The target is the small subunit of an archaeal acetolactate synthase, the regulatory part of an enzyme in branched-chain amino acid synthesis. The site is a mostly helical surface with a hydrophobic patch flanked by charged side chains.

Target sequence: MSTSKRKSSDTRVPIALLVYDHPGVMMKVTGLFARRGFNIASISVGHSEREGFSRITIVAEGDEATIEQIIKQLNKLVDVVKVQHLHPDRSTMREFALVKVDVKDNQARQEIMTLVEIYRGKVIDVTTKTMTVEVSGSEQKVDSFIDLLSEFVHIKEIVRSGLVALLRGEESITLD

Starting nanobody sequence: EVQLVESGGGLVQAGGSLRLSCVASGITISNNIMAWYRQPPGNERDWVATISGSKTLYADSVKGRFTVSRDNAKNTLYLQMNSLEPEDTATYYCWDIDNGIWGQGTLVTVSS

In silico complex, binder last:
């Protein structure tokens, strides 16, 4: 496995959006990225703590000027109520993954079970030939779990949620 | 000012032993998933060992020769390396997987 070195001019930046839960809001948000050629590394969406609103977490890629433009343009969208750049040192960020692997023998099964325990994951499903495991945590934790799994077994399928994120401490991204 | 600092590397003859230390500052590592990786000269970083709580997992190439442990009172992760081979020559790094923090590395050279 080789990691391509990202240059300091291109970074992955988590951006939180609080949006009205109207039809078409997702099209407006992603359409902005498409029209401007902005890269989305991941995107997640779900209902927020207040009815009628959703929280979107977008991990955008680009240099500093690009990230500033993304935030500026997102703030102009009528259904977007709040936009905030989530700095890693001031935010908690988590991802969830389900991973299905081929298991050929009992030794591989035991190694996978140990790895799952180390990563505080769970075995969700077992057949005679496969295991499905879940893991959650930081992106780095999920990445390292998948990397280590690949050392022991063939990975058939990965499903990742994308990042969800909150500010640490008493700060919030809310209407109030 | 959050950092992991490795030490204990050096030159050792094949068959010898070394104990590496990784001291954490600005974070507590006692409940974290911690790992050792190594980067042989001119090669990619390879996994060596991982520890969480009392559970450990080792790469096949080091099983039986290396032992990962930690001392929570000293906020320190260790790697005991026995029966060293020239193929173990690498820069060794500790990694706090939960916090995404790597150390700067300590060089181990195993001569034949």
């Amino acid at each position: 496995m080789s990691t391509s070195k990202r240059k300091s001019s291109d970074t992955r930046v988590p951006i939180a959006l609080l949006v009205y839960d109207h039809p078409g809001v997702m099209m407006k948000v992603t359409g902005l990225f498409a029209r401007r050629g902005f890269n989305i590394a991941s995107i997640s969406v779900g209902h927020s703590e207040r009815e009628g609103f959703s929280r979107i977490t977008i991990v955008a890629e680009g240099d500093e000027a690009t990230i500033e433009q993304i935030i500026k343009q997102l703030n102009k969208l009528v259904d977007v109520v709040k936009v905030q750049h989530l700095h890693p040192d001031r935010s908690t960020m988590r991802e969830f993954a389900l991973v299905k692997v081929d298991v050929k023998d009992n030794q591989a099964r035991q190694e996978i079970m140990t790895l799952v325990e180390i990563y505080r994951g769970k075995v969700i499903d077992v057949t005679t030939k496969t295991m499905t495991v879940e893991v959650s945590g930081s992106e780095q934790k999920v990445d390292s779990f998948i990397d280590l799994l690949s050392e022991f077994v063939h990975i058939k399928e990965i499903v990742r949620s994308g990042l969800v994120a909150l500010l640490r401490g008493e700060e919030s991204i809310t209407l109030d | 000012e959050v950092q992991l600092v490795e030490s204990g590397g050096g030159l050792v003859q094949a068959g010898g032993s070394l104990r590496l230390s990784c001291v954490a500052s600005g974070i507590t590592i006692s409940n974290n998933i911690m790992a050792w990786y190594r980067q042989p000269p001119g090669n990619e970083r390879d996994w060596v060992a991982t520890i969480s709580g009392s559970k450990t997992l080792y790469a096949d190439s080091v099983k039986g020769r290396f032992t990962v442990s930690r001392d929570n009172a000293k906020n320190t992760l260790y790697l005991q390396m026995n029966s060293l081979e020239p193929e173990d020559t690498a820069t060794y790094y500790c990694w706090d997987i939960d916090n995404g923090i790597w150390g700067q590395g300590t060089l181990v050279t195993v001569s034949s």

All structures and binding outcomes here come from computation, not experiment. Numbering runs sequentially along each chain, with no antibody scheme. Residues named up to position 100 are the nanobody's, and higher ones are the target's.

The starting design is the first lead. Its I33, W47, S52, L57 and I97 cover the target's patch of L115, I118, Y119, L148 and F152, while W95 rests against S144. Its K55, K63 and D98 form salt bridges with the target's E117, E111 and R120, respectively.

## Step 1: CDR1 and CDR2

Q: What do N31D, S52A and L57I do to the starting design?

A: Predicted binding is about the same, so the lead stays. D31, like N31, only grazes the target's R120. A52 still touches I118 but cannot hydrogen-bond to its backbone as serine does. I57 keeps F152 and trades T114 and L115 for I118, while I97 picks up S144. These gains and losses may offset one another.

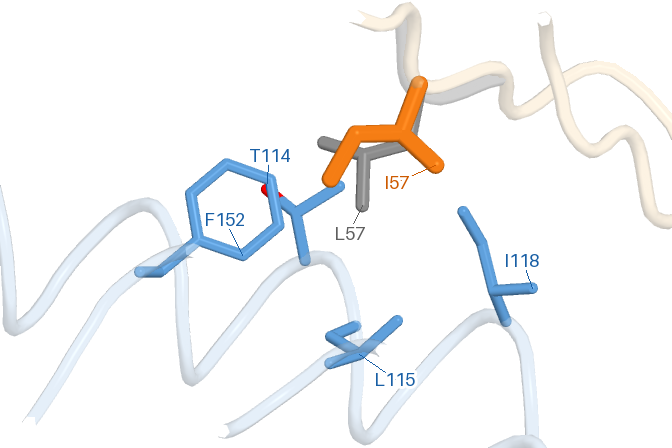
L57I is shown near T114, L115, I118 and F152, with the old side chain gray, the new one orange and target residues blue. These views use one predicted model apiece and draw its polar contacts as dashes; the description keeps to bonds found in a majority of the models.

## Step 2: Three aliphatic positions

Q: How does the design fare with I33L, L57T and I97V?

A: Predicted binding is far weaker, and the mutations are dropped. The variant cannot be placed reliably on the target. In the lead, I33 and I97 meet the target's Y119 and K141, and L57 covers T114, L115 and F152. Reshaping or shrinking all three may loosen the hydrophobic fit.

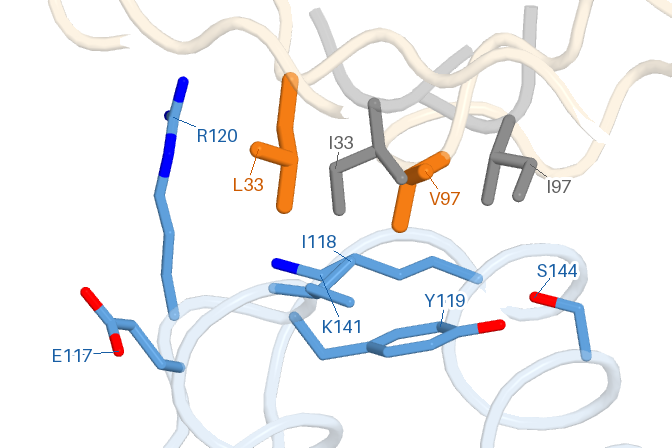
I33L and I97V appear with the target's I118, Y119, R120 and K141.

## Step 3: Within CDR2

Q: What follows from S52D with T56A?

A: The pair is predicted to impair binding severely and is set aside. No trustworthy complex emerges. T56 only brushes the target's T114 and I118, whereas S52 hydrogen-bonds to the I118 backbone. Aspartate could be repelled by that backbone's carbonyl and nearby E117, though neither mutation is tested alone.

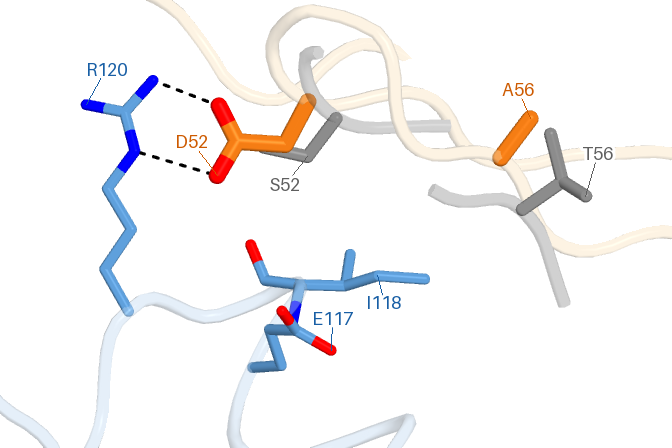
S52D and T56A are drawn beside the target's E117, I118 and R120.

## Step 4: One change per loop

Q: What is the effect of I33Y, K55N and D98F?

A: They are predicted to diminish binding greatly, so the lead stands. The binding mode becomes uncertain. N55 and F98 lack the charges that pair with the target's E117 and R120, and tyrosine adds bulk where I33 nestles against I118 and Y119. Any of these could contribute.

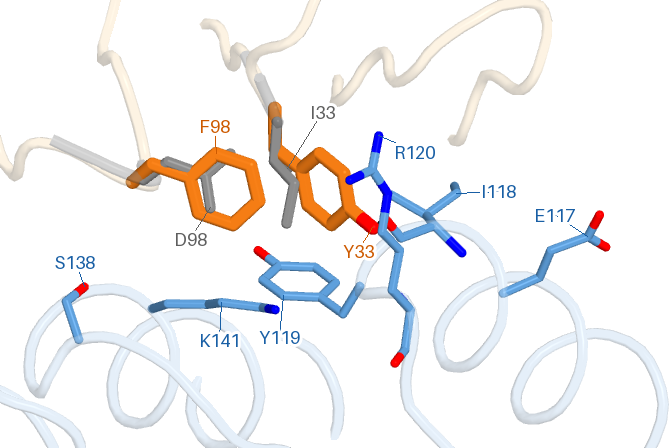
I33Y and D98F are shown with the target's I118, Y119, R120 and K141.

## Step 5: Positions 31 and 52

Q: How does N31F with S52L compare with the lead?

A: Predicted binding hardly changes, and neither mutation is kept. F31 turns a glancing contact into a backbone hydrogen bond with the target's R120. L52 lies against I118 and R120 but gives up serine's hydrogen bond, and I33 loses touch with K141. The exchange appears roughly even.

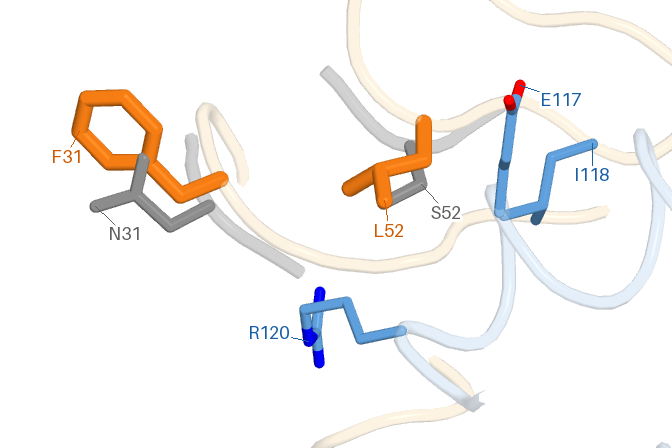
S52L and N31F are pictured near the target's E117, I118 and R120.

## Step 6: Positions 55 and 100

Q: What happens with K55L and G100N?

A: The pair is predicted to improve binding and becomes the current lead. L55 gives up the salt bridge to the target's E117 but rests against both E117 and I118. N100 makes real contact with Q140, which glycine hardly reaches. The added packing seems to outweigh the lost bridge, along with the loss of S52's hydrogen bond and I33's contact with K141.

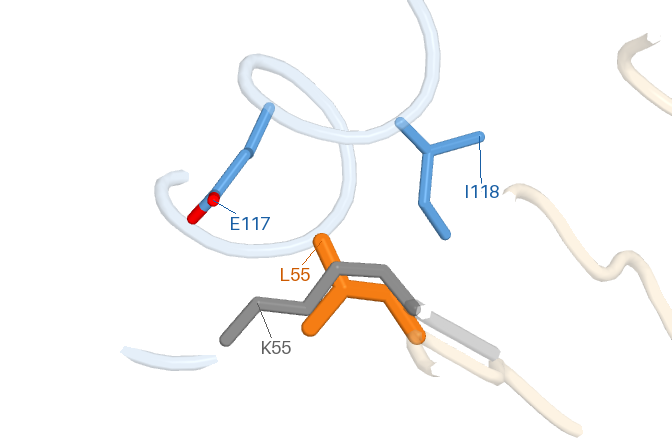
K55L is shown beside the target's E117 and I118.

## Step 7: Shorter side chains

Q: What do L55A and I97V do to the current lead?

A: Predicted binding is essentially level, and the lead is retained. A55 still touches the target's E117 and I118, suggesting that leucine's length is dispensable. V97 keeps K141 but loses Y119. The return of S52's hydrogen bond and I33's contact with K141 may compensate.

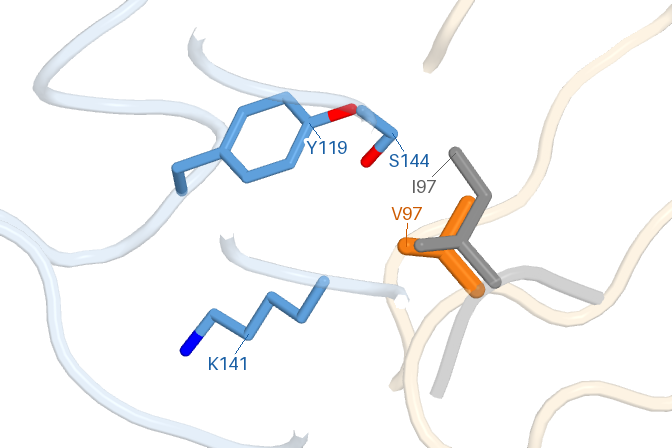
I97V appears with the target's Y119, K141 and S144.

## Step 8: Positions 33 and 52

Q: What comes of I33Q with S52Y?

A: Predicted binding is much weaker, and both are discarded. The modelling finds no dependable arrangement. Glutamine brings a polar amide to where I33 meets the target's I118, Y119 and R120, and tyrosine puts a rigid ring where serine touches I118. Either might spoil the fit.

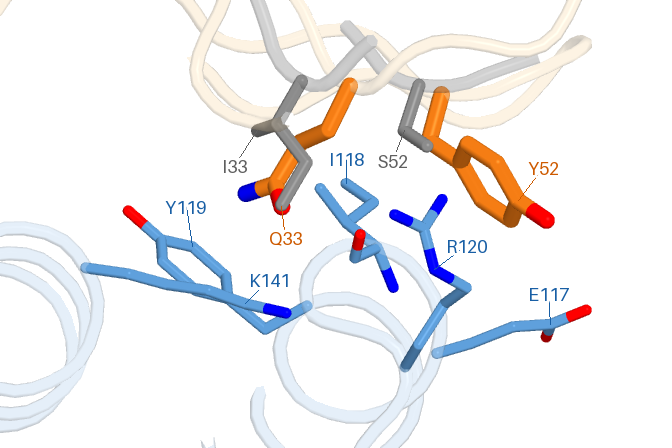
I33Q and S52Y are drawn with the target's E117, I118, Y119 and R120.

## Step 9: Positions 57 and 97

Q: How does the lead respond to L57S and I97R?

A: They are predicted to diminish binding sharply and are not carried forward. The variant's placement is unreliable. Serine offers little to cover the target's L115 and F152 as L57 does, and arginine brings positive charge to where I97 meets K141. Lost burial and repulsion are both plausible causes.

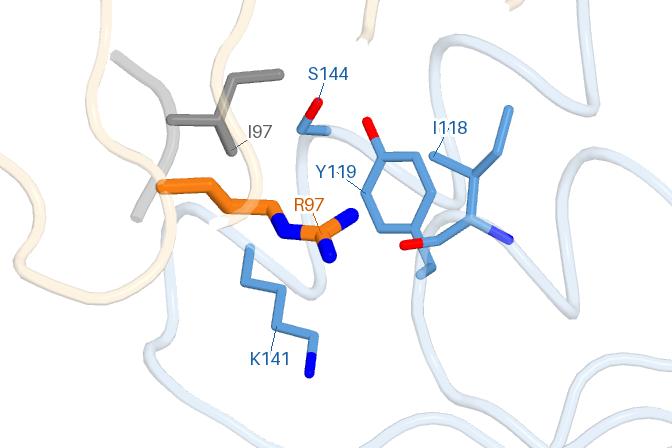
I97R is shown near the target's I118, Y119, K141 and S144.

## Step 10: Two tyrosines and an isoleucine

Q: What is the result of I33Y, L57I and I97Y?

A: Predicted binding is far weaker, leaving the lead in place. No convincing complex forms in the model. L57I is tolerated in step 1, so suspicion falls on the tyrosines. I33 and I97 both touch the target's Y119, and two rings may overcrowd that space.

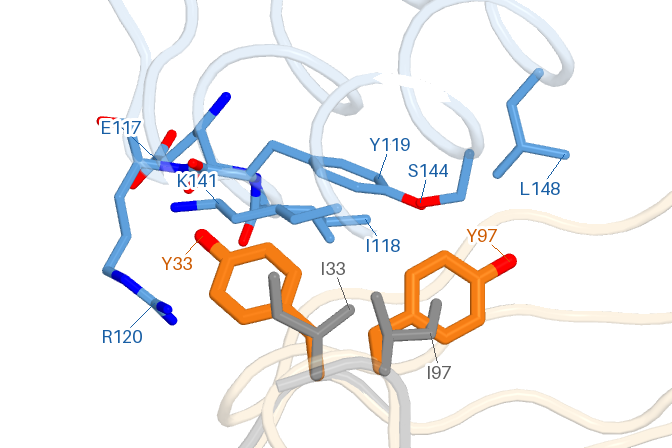
I33Y and I97Y, laid onto the earlier design's pose, appear with the target's I118, Y119, R120 and K141.

## Step 11: Isoleucines in CDR2

Q: What do S52I and L55I bring?

A: The pair is predicted to impair binding heavily and is dropped. Its position on the target is unresolved. S52 and L55 both touch the target's I118, and leucine is accommodated at each position in earlier steps. Isoleucine's branching close to the backbone, rather than its size, may be the difficulty.

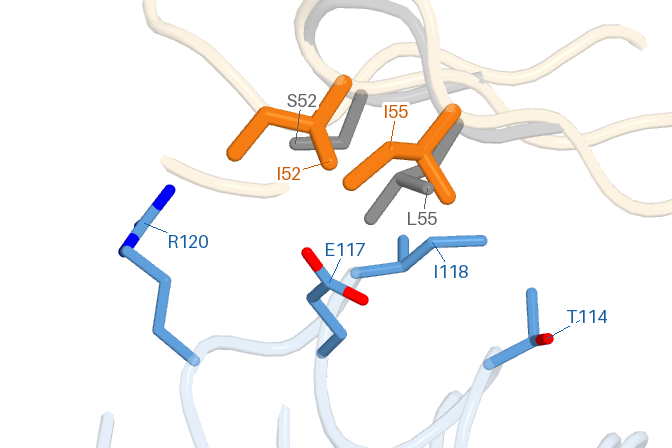
L55I and S52I are pictured with the target's T114, E117, I118 and R120.

## Step 12: Methionine and leucine

Q: How do L55M and N100L fare?

A: Predicted binding is much weaker, so the lead holds. M55 still meets the target's E117 and I118, and L100 still meets Q140, so the contacts do not explain the drop. Leucine may suit the polar Q140 less well than asparagine does, but that is conjecture.

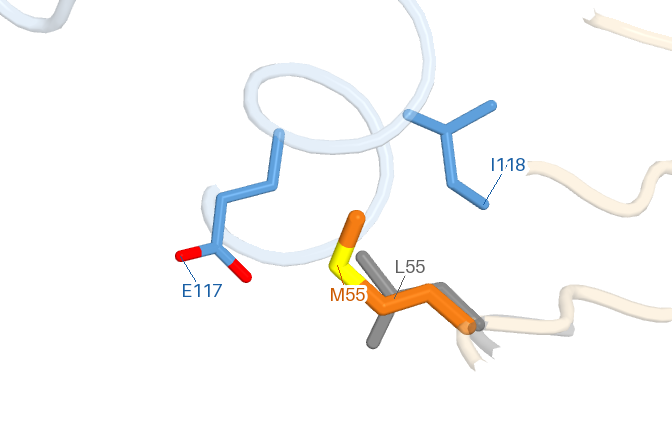
L55M is drawn beside the target's E117 and I118.

## Step 13: CDR2 and CDR3

Q: What follows from L55K, D98L and N100Q?

A: They are predicted to diminish binding greatly, and none is kept. The complex cannot be modelled with confidence. K55 is compatible with the starting interface, which points toward CDR3. There, leucine cannot replace D98's salt bridge to the target's R120, and glutamine lengthens the side chain facing Q140.

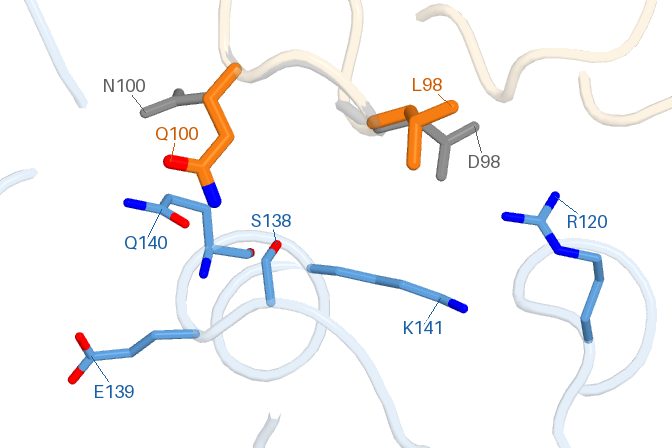
D98L and N100Q, laid onto the earlier design's pose, are shown with the target's R120, Q140 and K141.

## Step 14: Positions 50 and 55

Q: What does T50V with L55K do?

A: Predicted binding stays about level, and the lead is unchanged. V50 settles against the target's I118 and L148, which threonine only skims. K55 keeps contact with I118 and restores the E117 salt bridge, while S52's hydrogen bond and I33's contact with K141 return. The contacts do not explain why these additions bring no net gain.

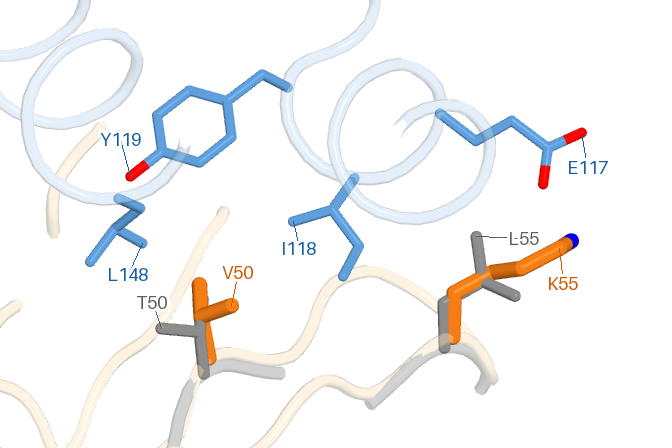
L55K and T50V appear with the target's E117, I118, Y119 and L148.

## Step 15: Lysine and glutamate

Q: What about L55K with D98E?

A: Predicted binding is weaker, so both are set aside. K55 bridges to the target's E117 but leaves I118, and E98 keeps the bridge to R120. S52 and I33 regain the same contacts as in step 14. Reduced cover of I118 or the longer, more flexible acid could account for the decline.

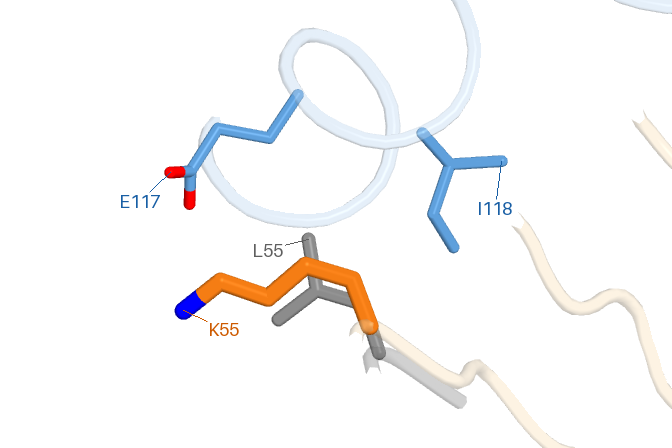
L55K is shown next to the target's E117 and I118.

## Step 16: Positions 31, 52 and 55

Q: How do N31D, S52R and L55A compare with the current lead?

A: Together they are predicted to boost binding, and the variant becomes the current lead. D31 gains a salt bridge and a backbone hydrogen bond with the target's R120. R52 hydrogen-bonds to the backbone of E117 and I118 and lies along I118 and R120. A55 touches only I118, and I33 loses R120.

Arginine can donate hydrogen bonds to exposed carbonyls near a helix end, and D31 may offset its like-charge proximity to R120. Since D31 forms no bridge in step 1, the mutations may cooperate.

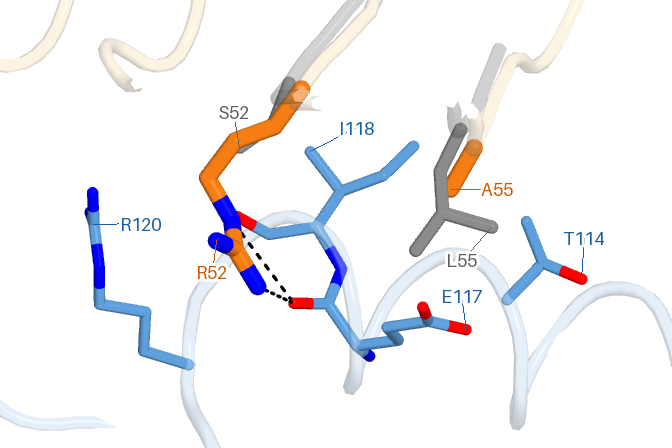
S52R and L55A are drawn with the target's T114, E117, I118 and R120.

## Step 17: Positions 32 and 52

Q: What is the effect of N32W with R52L?

A: Predicted binding is far weaker, and the lead stays. W32, like N32, only brushes the target's R120. L52 still touches I118 and R120, but arginine's backbone hydrogen bonds vanish, as does D31's salt bridge. Losing this polar network probably outweighs the relief of charge repulsion, though tryptophan may also contribute.

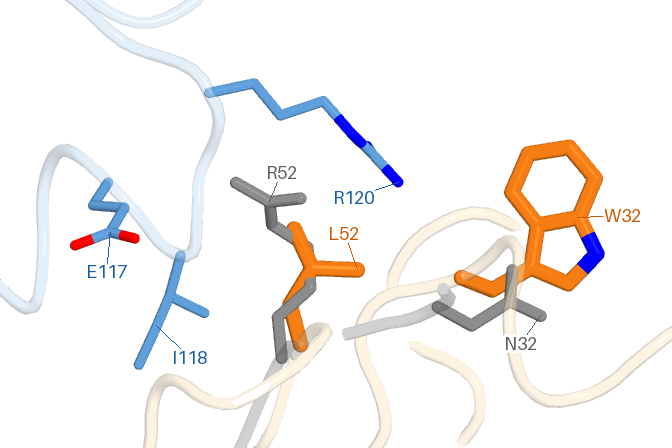
R52L and N32W appear beside the target's E117, I118 and R120.

## The resulting design

The best design is the one from step 16, carrying N31D, S52R, K55A and G100N relative to the start. Its predicted binding is far stronger than the starting design's, and its interface is modelled with confidence.

Final sequence: EVQLVESGGGLVQAGGSLRLSCVASGITISDNIMAWYRQPPGNERDWVATIRGSATLYADSVKGRFTVSRDNAKNTLYLQMNSLEPEDTATYYCWDIDNNIWGQGTLVTVSS

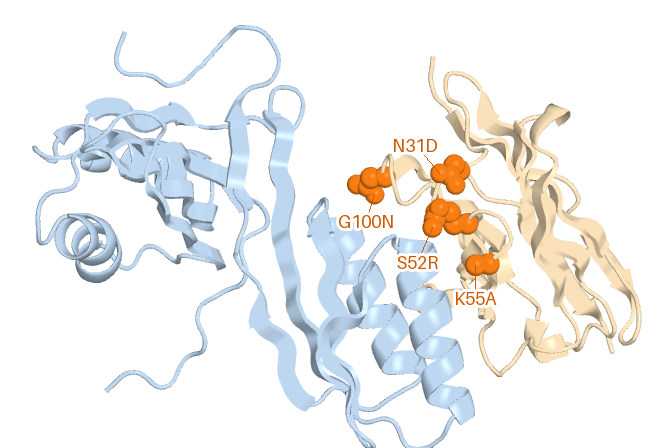
The whole final complex shows the target in pale blue and the nanobody in pale orange, with side chains that differ from the start as orange spheres.

## What this target wants

The predictions favor a hydrophobic center with well-placed polar partners around it, although mutations always come in groups, so individual preferences are inferred. The nanobody's I33 and I97 supply compact aliphatic side chains against the target's Y119 and K141. L57 covers L115, I118 and F152, and W47 covers L148 and F152.

At the rim, the predictions favor aspartates at nanobody positions 31 and 98 for the target's R120, and arginine at 52 for the backbone of E117 and I118. Alanine suffices at 55, where a salt bridge to E117 appears optional. N100 meets the target's Q140, and the unvaried K63 pairs with E111.

The predictions disfavor combinations that replace I33, put a polar residue at 57, enlarge 97, or swap out D98 or N100. The same holds for those with aspartate, tyrosine or isoleucine at 52, or isoleucine or methionine at 55.